The starting design was a nanobody modelled against a largely helical face of a bacterial MerR family transcriptional regulator.

Target: MKALQKQKNDLHKMQFTAKEVQFLVQTITQSREKIGLALLNYYARTNLVPPTGKDEYRGRRKYSYNDLILLCWLFRMKEEGLPVNRFRRGLDYLRKHLPKLLKNPQDMVLLTDGRQLYLKHRLEDKGKIAEVITGSKAGQYVWAYAIGSLIEEIDRIVEEHVDATEKQAAVA

Starting design: EVQLVESGGGLVQAGGSLRLSCVASGIGSSLIFAAWYRQPPGNERDWVATIGRRSARYADSVKGRFTVSRDNAKNTLYLQMNSLEPEDTATYYCWDHTNDIWGQGTLVTVSS

Here is the predicted structure of the unmutated complex.
Amino acid sequence: MKALQKQKNDLHKMQFTAKEVQFLVQTITQSREKIGLALLNYYARTNLVPPTGKDEYRGRRKYSYNDLILLCWLFRMKEEGLPVNRFRRGLDYLRKHLPKLLKNPQDMVLLTDGRQLYLKHRLEDKGKIAEVITGSKAGQYVWAYAIGSLIEEIDRIVEEHVDATEKQAAVA
Amino acid sequence: EVQLVESGGGLVQAGGSLRLSCVASGIGSSLIFAAWYRQPPGNERDWVATIGRRSARYADSVKGRFTVSRDNAKNTLYLQMNSLEPEDTATYYCWDHTNDIWGQGTLVTVSS
Repeated sequence: MKALQKQKNDLHKMQFTAKEVQFLVQTITQSREKIGLALLNYYARTNLVPPTGKDEYRGRRKYSYNDLILLCWLFRMKEEGLPVNRFRRGLDYLRKHLPKLLKNPQDMVLLTDGRQLYLKHRLEDKGKIAEVITGSKAGQYVWAYAIGSLIEEIDRIVEEHVDATEKQAAVA
Repeated sequence: EVQLVESGGGLVQAGGSLRLSCVASGIGSSLIFAAWYRQPPGNERDWVATIGRRSARYADSVKGRFTVSRDNAKNTLYLQMNSLEPEDTATYYCWDHTNDIWGQGTLVTVSS
């Protein structure tokens, strides 16, 4: 229990170059949109998802684990057709709540009633949240996204990235 | 010192199949976390598929038609390509994420 949580905490301190983020976001999201370095630079310059890591590579700030999550969410939302102004609000909301969300992401859902954003467990509100996730339109919620599942997916892929990198360092 | 060699490309009619191979060699060579990319004529290199220890991920354009796999005993990565379309015409590259090393590529041409 505590050893697994410490491993997760170490994982969430990882930082990435822009090239690593480009590959990881592409692999994780399987996005139809090509994820080029120019697009990532555009998102950085417009403060949509700027890199927030403490380290640098070739004079450029690295991306934090939180930045990776925000980018993955952004590309998933672009495929759902959300308007750009909703992306910025969603990103700002996620930025604020990521520290708490990362501690216990399982079954967590990002949702809206058209006015506000919420983070709730899928079993809350007597199953209405699960109904919105599966396509039923019940209750006040008009949209939902299984953000916890995305974070678990990101964790799995980044674990494979770390495993591959550590094996090569040991061989070198 | 790690080297990647792709093979299996060629000319195929639309609807056909090809299996590409990528053989890794050299000290520390492994395809634990590796990918296939393709470069259509006159275009940039595009991501096709990624394979890890327990995962495989695919570009939307190839899902259901392409399958990536690995044979650890042969240190070989495969790309099985089914239901090929003219838009799949490209030079296909194997990429070892860990060493940041590319193969030389193998040309796939899909005729209508």

None of these nanobodies was made or assayed, so structures and outcomes alike are computed. Numbering runs sequentially along each chain, and swaps always refer to the binder.

The binder's F33, A35, T50, W95 and H97 gathered around target F23. CDR2 reached target T27, E153 and E160, while CDR1 and CDR3 met target K167 and Q168. In the framework, E44, D46 and D60 formed salt bridges with target K34 and R32.

The F33L variant was predicted to bind far more weakly than the start. In CDR1, F33 had packed against target F23, E160 and H161, and with leucine no reliable pose emerged. A smaller aliphatic side chain probably could not replace the ring's broad contact.

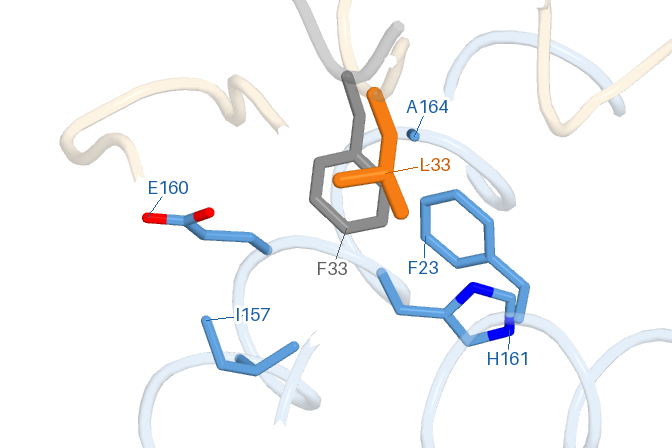
F33L near target F23, E160 and H161, with the old side chain gray, the new one orange and target residues blue. The close-ups each come from a single predicted structure, whose polar contacts are dashed; the discussion ignores those that don't recur across predictions.

Once R53T was introduced, the nanobody became a much weaker binder in the model, with no dependable placement. R53 in CDR2 had hydrogen-bonded to target E160 through its backbone, which threonine also has, so that contact does not explain the loss. Arginine's charge may have suited this acidic stretch.

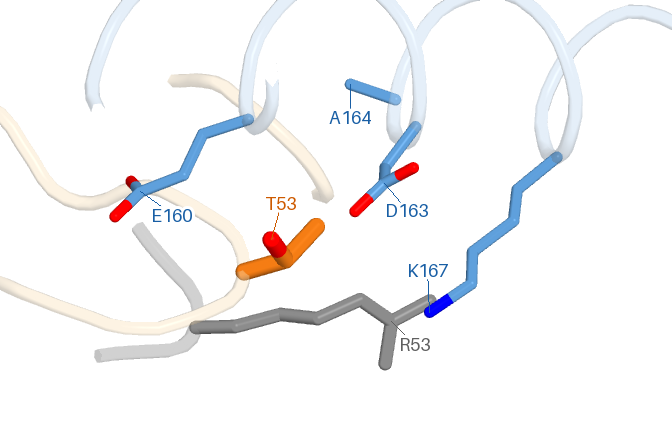
R53T beside target E160, D163 and K167.

I32S+F33I+H97Y came out far weaker than the parent sequence, still the starting design, in predicted binding. I32 had rested on target K167, and H97 in CDR3 had packed against target F23 and H161, hydrogen-bonding to the latter. The pose became uncertain. Losing the F33 ring again was a plausible cause, though no swap was isolated.

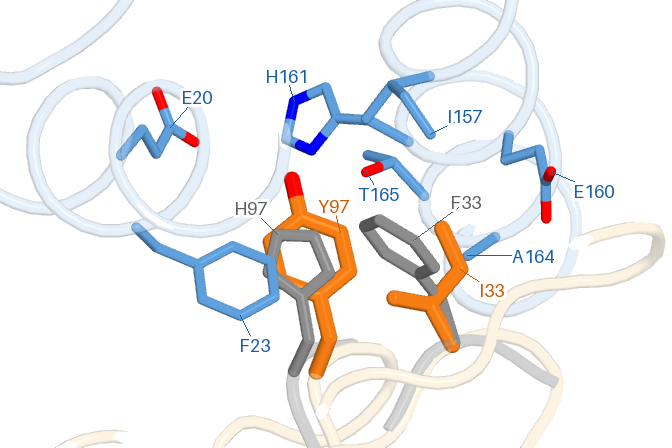
H97Y and F33I overlaid on the parent pose, near target E20, F23 and H161.

What F33M+T50S+R57Y did to computed binding was weaken it sharply, leaving no trustworthy pose. In CDR2, T50 had packed on target F23 and T27 and hydrogen-bonded to T27, while R57 had a salt bridge to target E153. Serine lacks threonine's methyl, tyrosine lacks the charge and methionine lacks the ring, so any could have contributed.

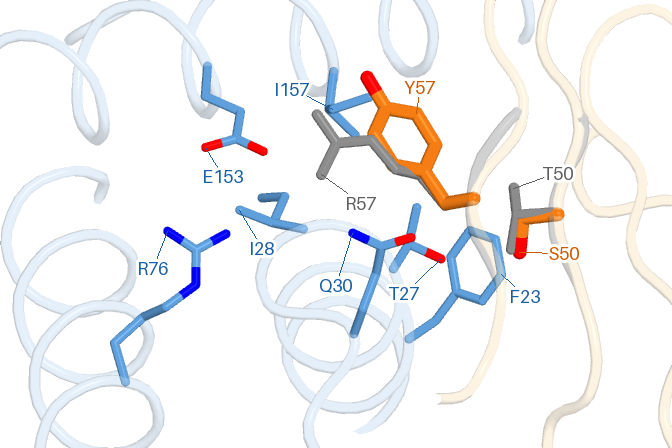
R57Y and T50S overlaid on the parent pose, near target F23, T27 and E153.

Against the parent sequence, the I32V+F33V+R57H variant was expected to bind far more weakly. The model could not place it with confidence. The valines shrank two CDR1 contacts, and histidine, short and mostly neutral, seemed unlikely to reach target E153 or keep R57's hydrogen bond to the backbone of target I28.

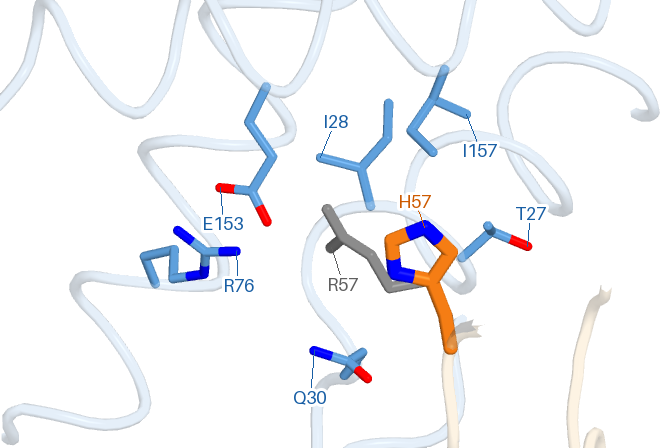
R57H overlaid on the parent pose, near target T27, I28 and E153.

With T98V introduced, the nanobody became a tighter binder in the prediction. T98 in CDR3 had packed on target Q168, and valine kept that contact and added target A164. Trading a hydroxyl for a methyl preserved the shape and probably suited alanine's nonpolar surface. This variant became the parent sequence.

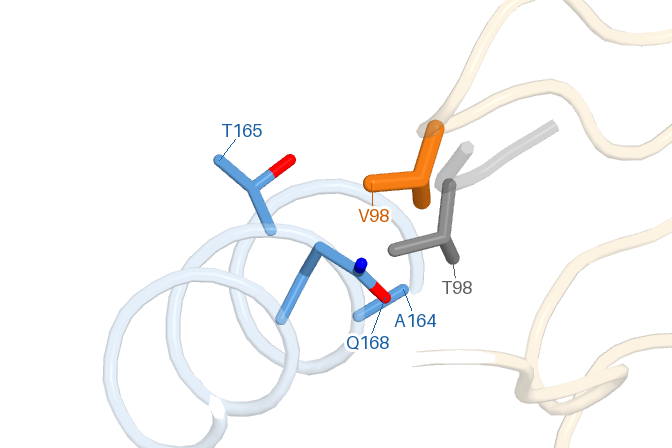
T98V beside target A164, T165 and Q168.

R54M, set against the new parent sequence, was far weaker in modelled binding and had no convincing pose. R54 in CDR2 had made a backbone hydrogen bond to target E160. Methionine could do the same, so the loss may instead reflect removing a positive charge near target E159, E160 and D163.

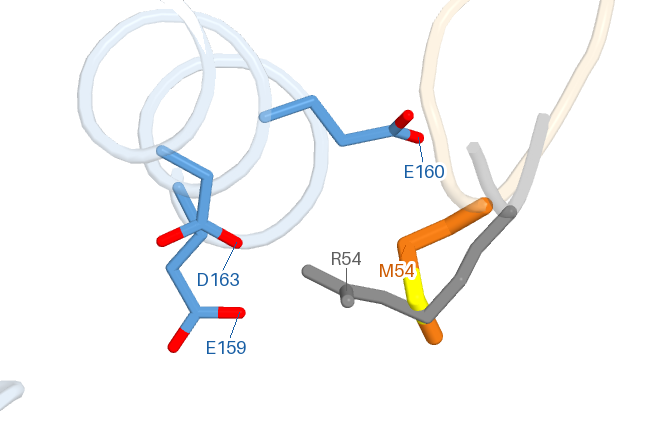
R54M overlaid on the parent pose, near target E159, E160 and D163.

The predicted effect of S30N+F33W+R53F was to weaken binding greatly, and the pose was left unresolved. The binder's S30 in CDR1 had only grazed target Q168, but R53 in this parent had a salt bridge to target D163, which phenylalanine cannot form. Tryptophan may also have crowded the F33 site.

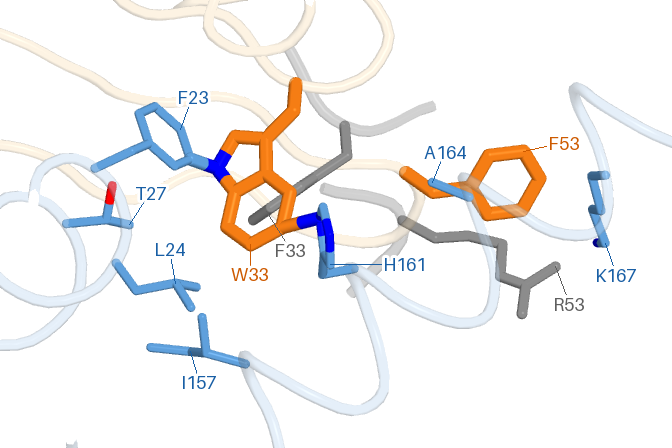
F33W and R53F among target F23, H161, A164 and K167.

The F33L+R53H+W95M variant was computed to bind far more weakly than the parent sequence. No credible pose remained. It removed two aromatic contacts with target F23, including W95 in CDR3, along with the arginine facing target D163. F33L had been costly alone, so this said little about the other swaps.

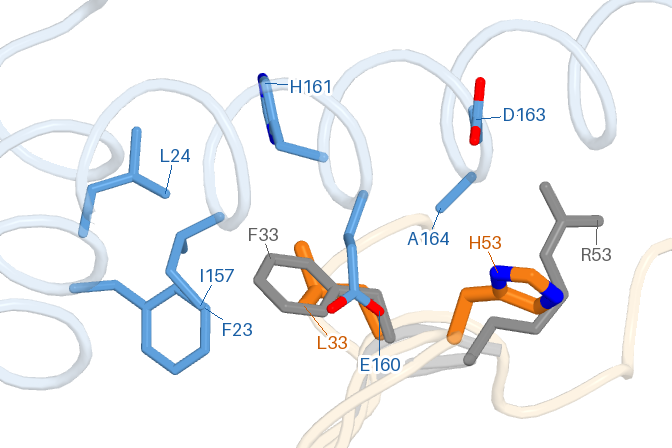
F33L and R53H overlaid on the parent pose, near target F23, E160 and D163.

Once G52R+H97Y+V98L was introduced, the model gave a much weaker binder without a settled pose. G52 in CDR2 had only brushed target E160, H97 had packed on target E20, F23 and H161, and V98 on target A164 and Q168. Every swap added bulk, so crowding was plausible, but its source was unclear.

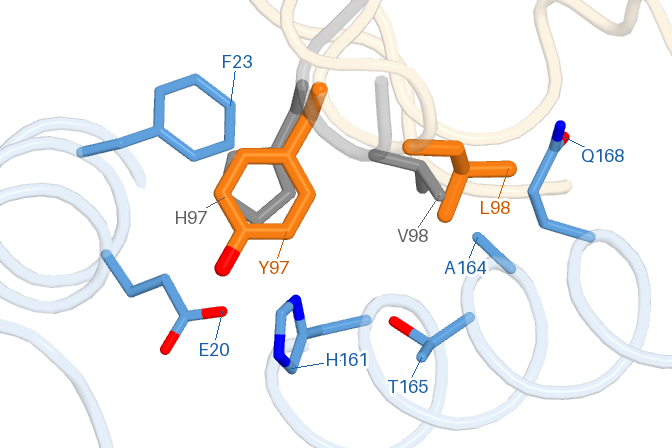
H97Y and V98L overlaid on the parent pose, near target F23, H161 and Q168.

I32N and the parent sequence were about equivalent in predicted binding. Isoleucine had packed on target A164 and K167, whereas asparagine only skimmed K167. The binder's F33 gained a contact with target I157, perhaps compensating. This position apparently did not need a hydrophobic side chain, and the parent sequence stayed unchanged.

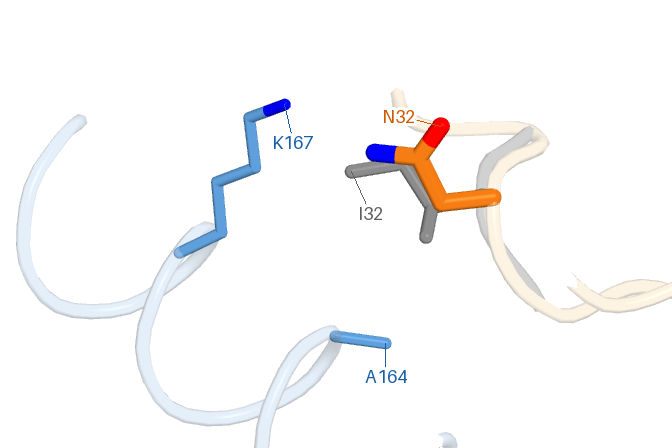
I32N beside target A164 and K167.

What I32T+T50R+R54Y did to expected binding was weaken it severely, with no secure placement. Arginine was probably too large for T50's place against target F23 and T27. The variant also shortened I32 and gave up the R54 charge, whose removal had already accompanied a large loss, so the causes could not be separated.

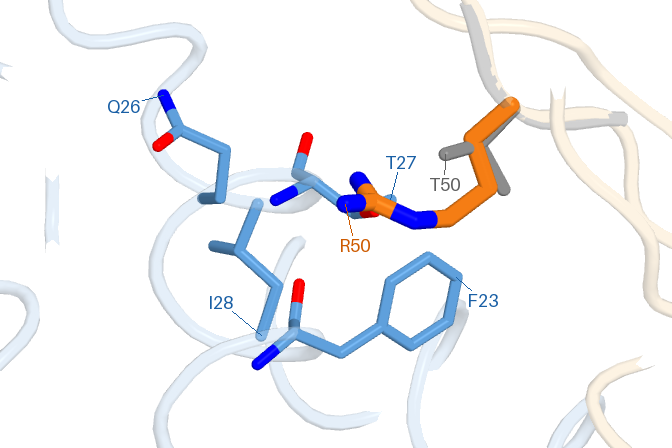
T50R overlaid on the parent pose, near target F23, Q26 and T27.

The I32N+S55I+H97Y variant was predicted to bind more tightly than the parent sequence. In CDR2, S55 had hydrogen-bonded to target E160, and isoleucine instead packed on target I157 and E160, plausibly covering nonpolar surface. Y97 kept histidine's packing and its hydrogen bond to target H161. N32 rested on target A164, while the binder's D60 lost its salt bridge to target R32.

I32N alone had changed little, which pointed toward S55I, H97Y or the combination. Tyrosine's fit here also suggested that the earlier losses involving H97Y arose from its companion swaps. All three swaps joined T98V in the parent sequence.

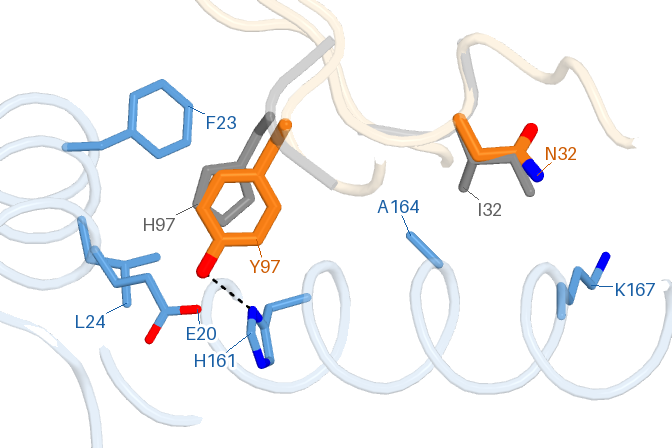
H97Y and I32N among target F23, H161, A164 and K167.

With G28S+R57K+Y58F introduced, the nanobody was neither a tighter nor a weaker binder in the model. The binder's positions 28 and 58 kept their backbone hydrogen bonds to target Q168 and Q30, respectively. Lysine retained the salt bridge to target E153 but lost R57's hydrogen bonds to the backbone of target T27 and I28. It also no longer sat near the like charge of target R76, a possible offset. These swaps were not carried forward.

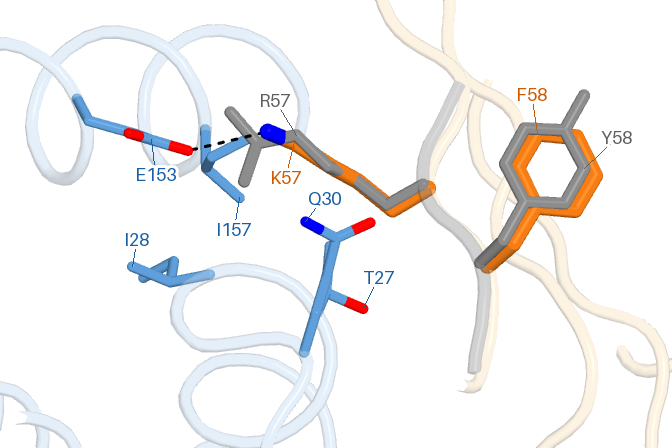
R57K and Y58F near target T27, I28, Q30 and E153.

Y97Q was far weaker than the parent sequence in computed binding, and its pose was unreliable. Y97 had packed on target E20, F23 and H161 and hydrogen-bonded to H161. Glutamine can also hydrogen-bond, so the missing feature was probably the flat ring that histidine and tyrosine share.

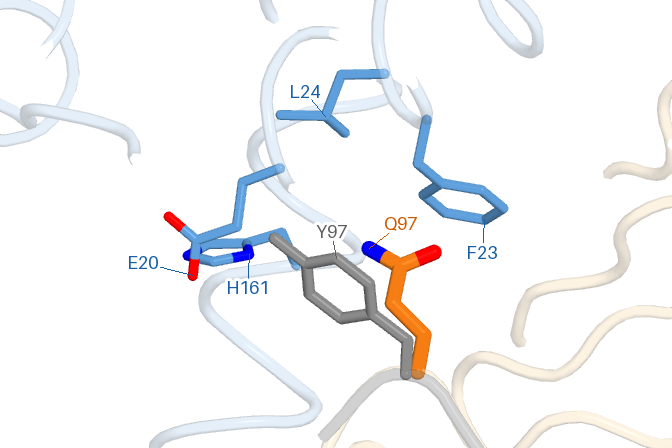
Y97Q overlaid on the parent pose, near target E20, F23 and H161.

The best design overall was I32N+S55I+H97Y+T98V, which had a confidently modelled interface and was predicted to bind far better than the start.

Final design: EVQLVESGGGLVQAGGSLRLSCVASGIGSSLNFAAWYRQPPGNERDWVATIGRRIARYADSVKGRFTVSRDNAKNTLYLQMNSLEPEDTATYYCWDYVNDIWGQGTLVTVSS

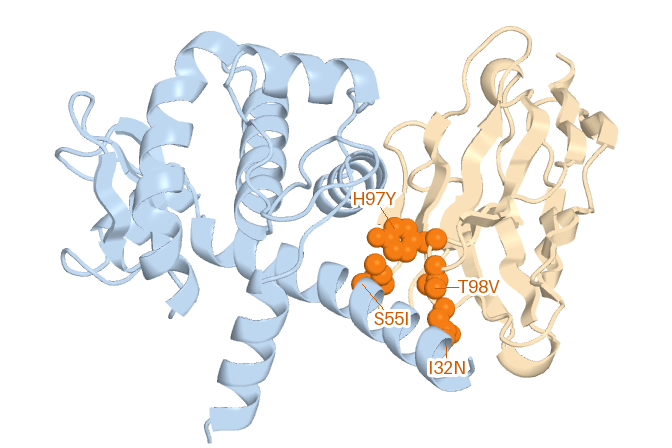
The final complex, with the target pale blue, the binder pale orange and side chains that differ from the start as orange spheres.

The predictions favored an aromatic cluster around target F23 and H161, with phenylalanine at binder position 33 and tyrosine or histidine at 97. W95 and T50 completed it, though neither was changed alone. They also favored arginines at binder positions 53 and 54 beside the acidic stretch around target E160, and a long positive side chain at 57 for target E153. Valine suited binder position 98 against target A164, and isoleucine at 55 against target I157 belonged to an improved combination. Binder position 32 tolerated asparagine, while the framework contacts of W47, E44 and D46 persisted untested. The changes to avoid, on these predictions, were replacing F33, removing the ring at 97 and stripping positive charge from CDR2, with added bulk at 50 or 52 a less certain risk.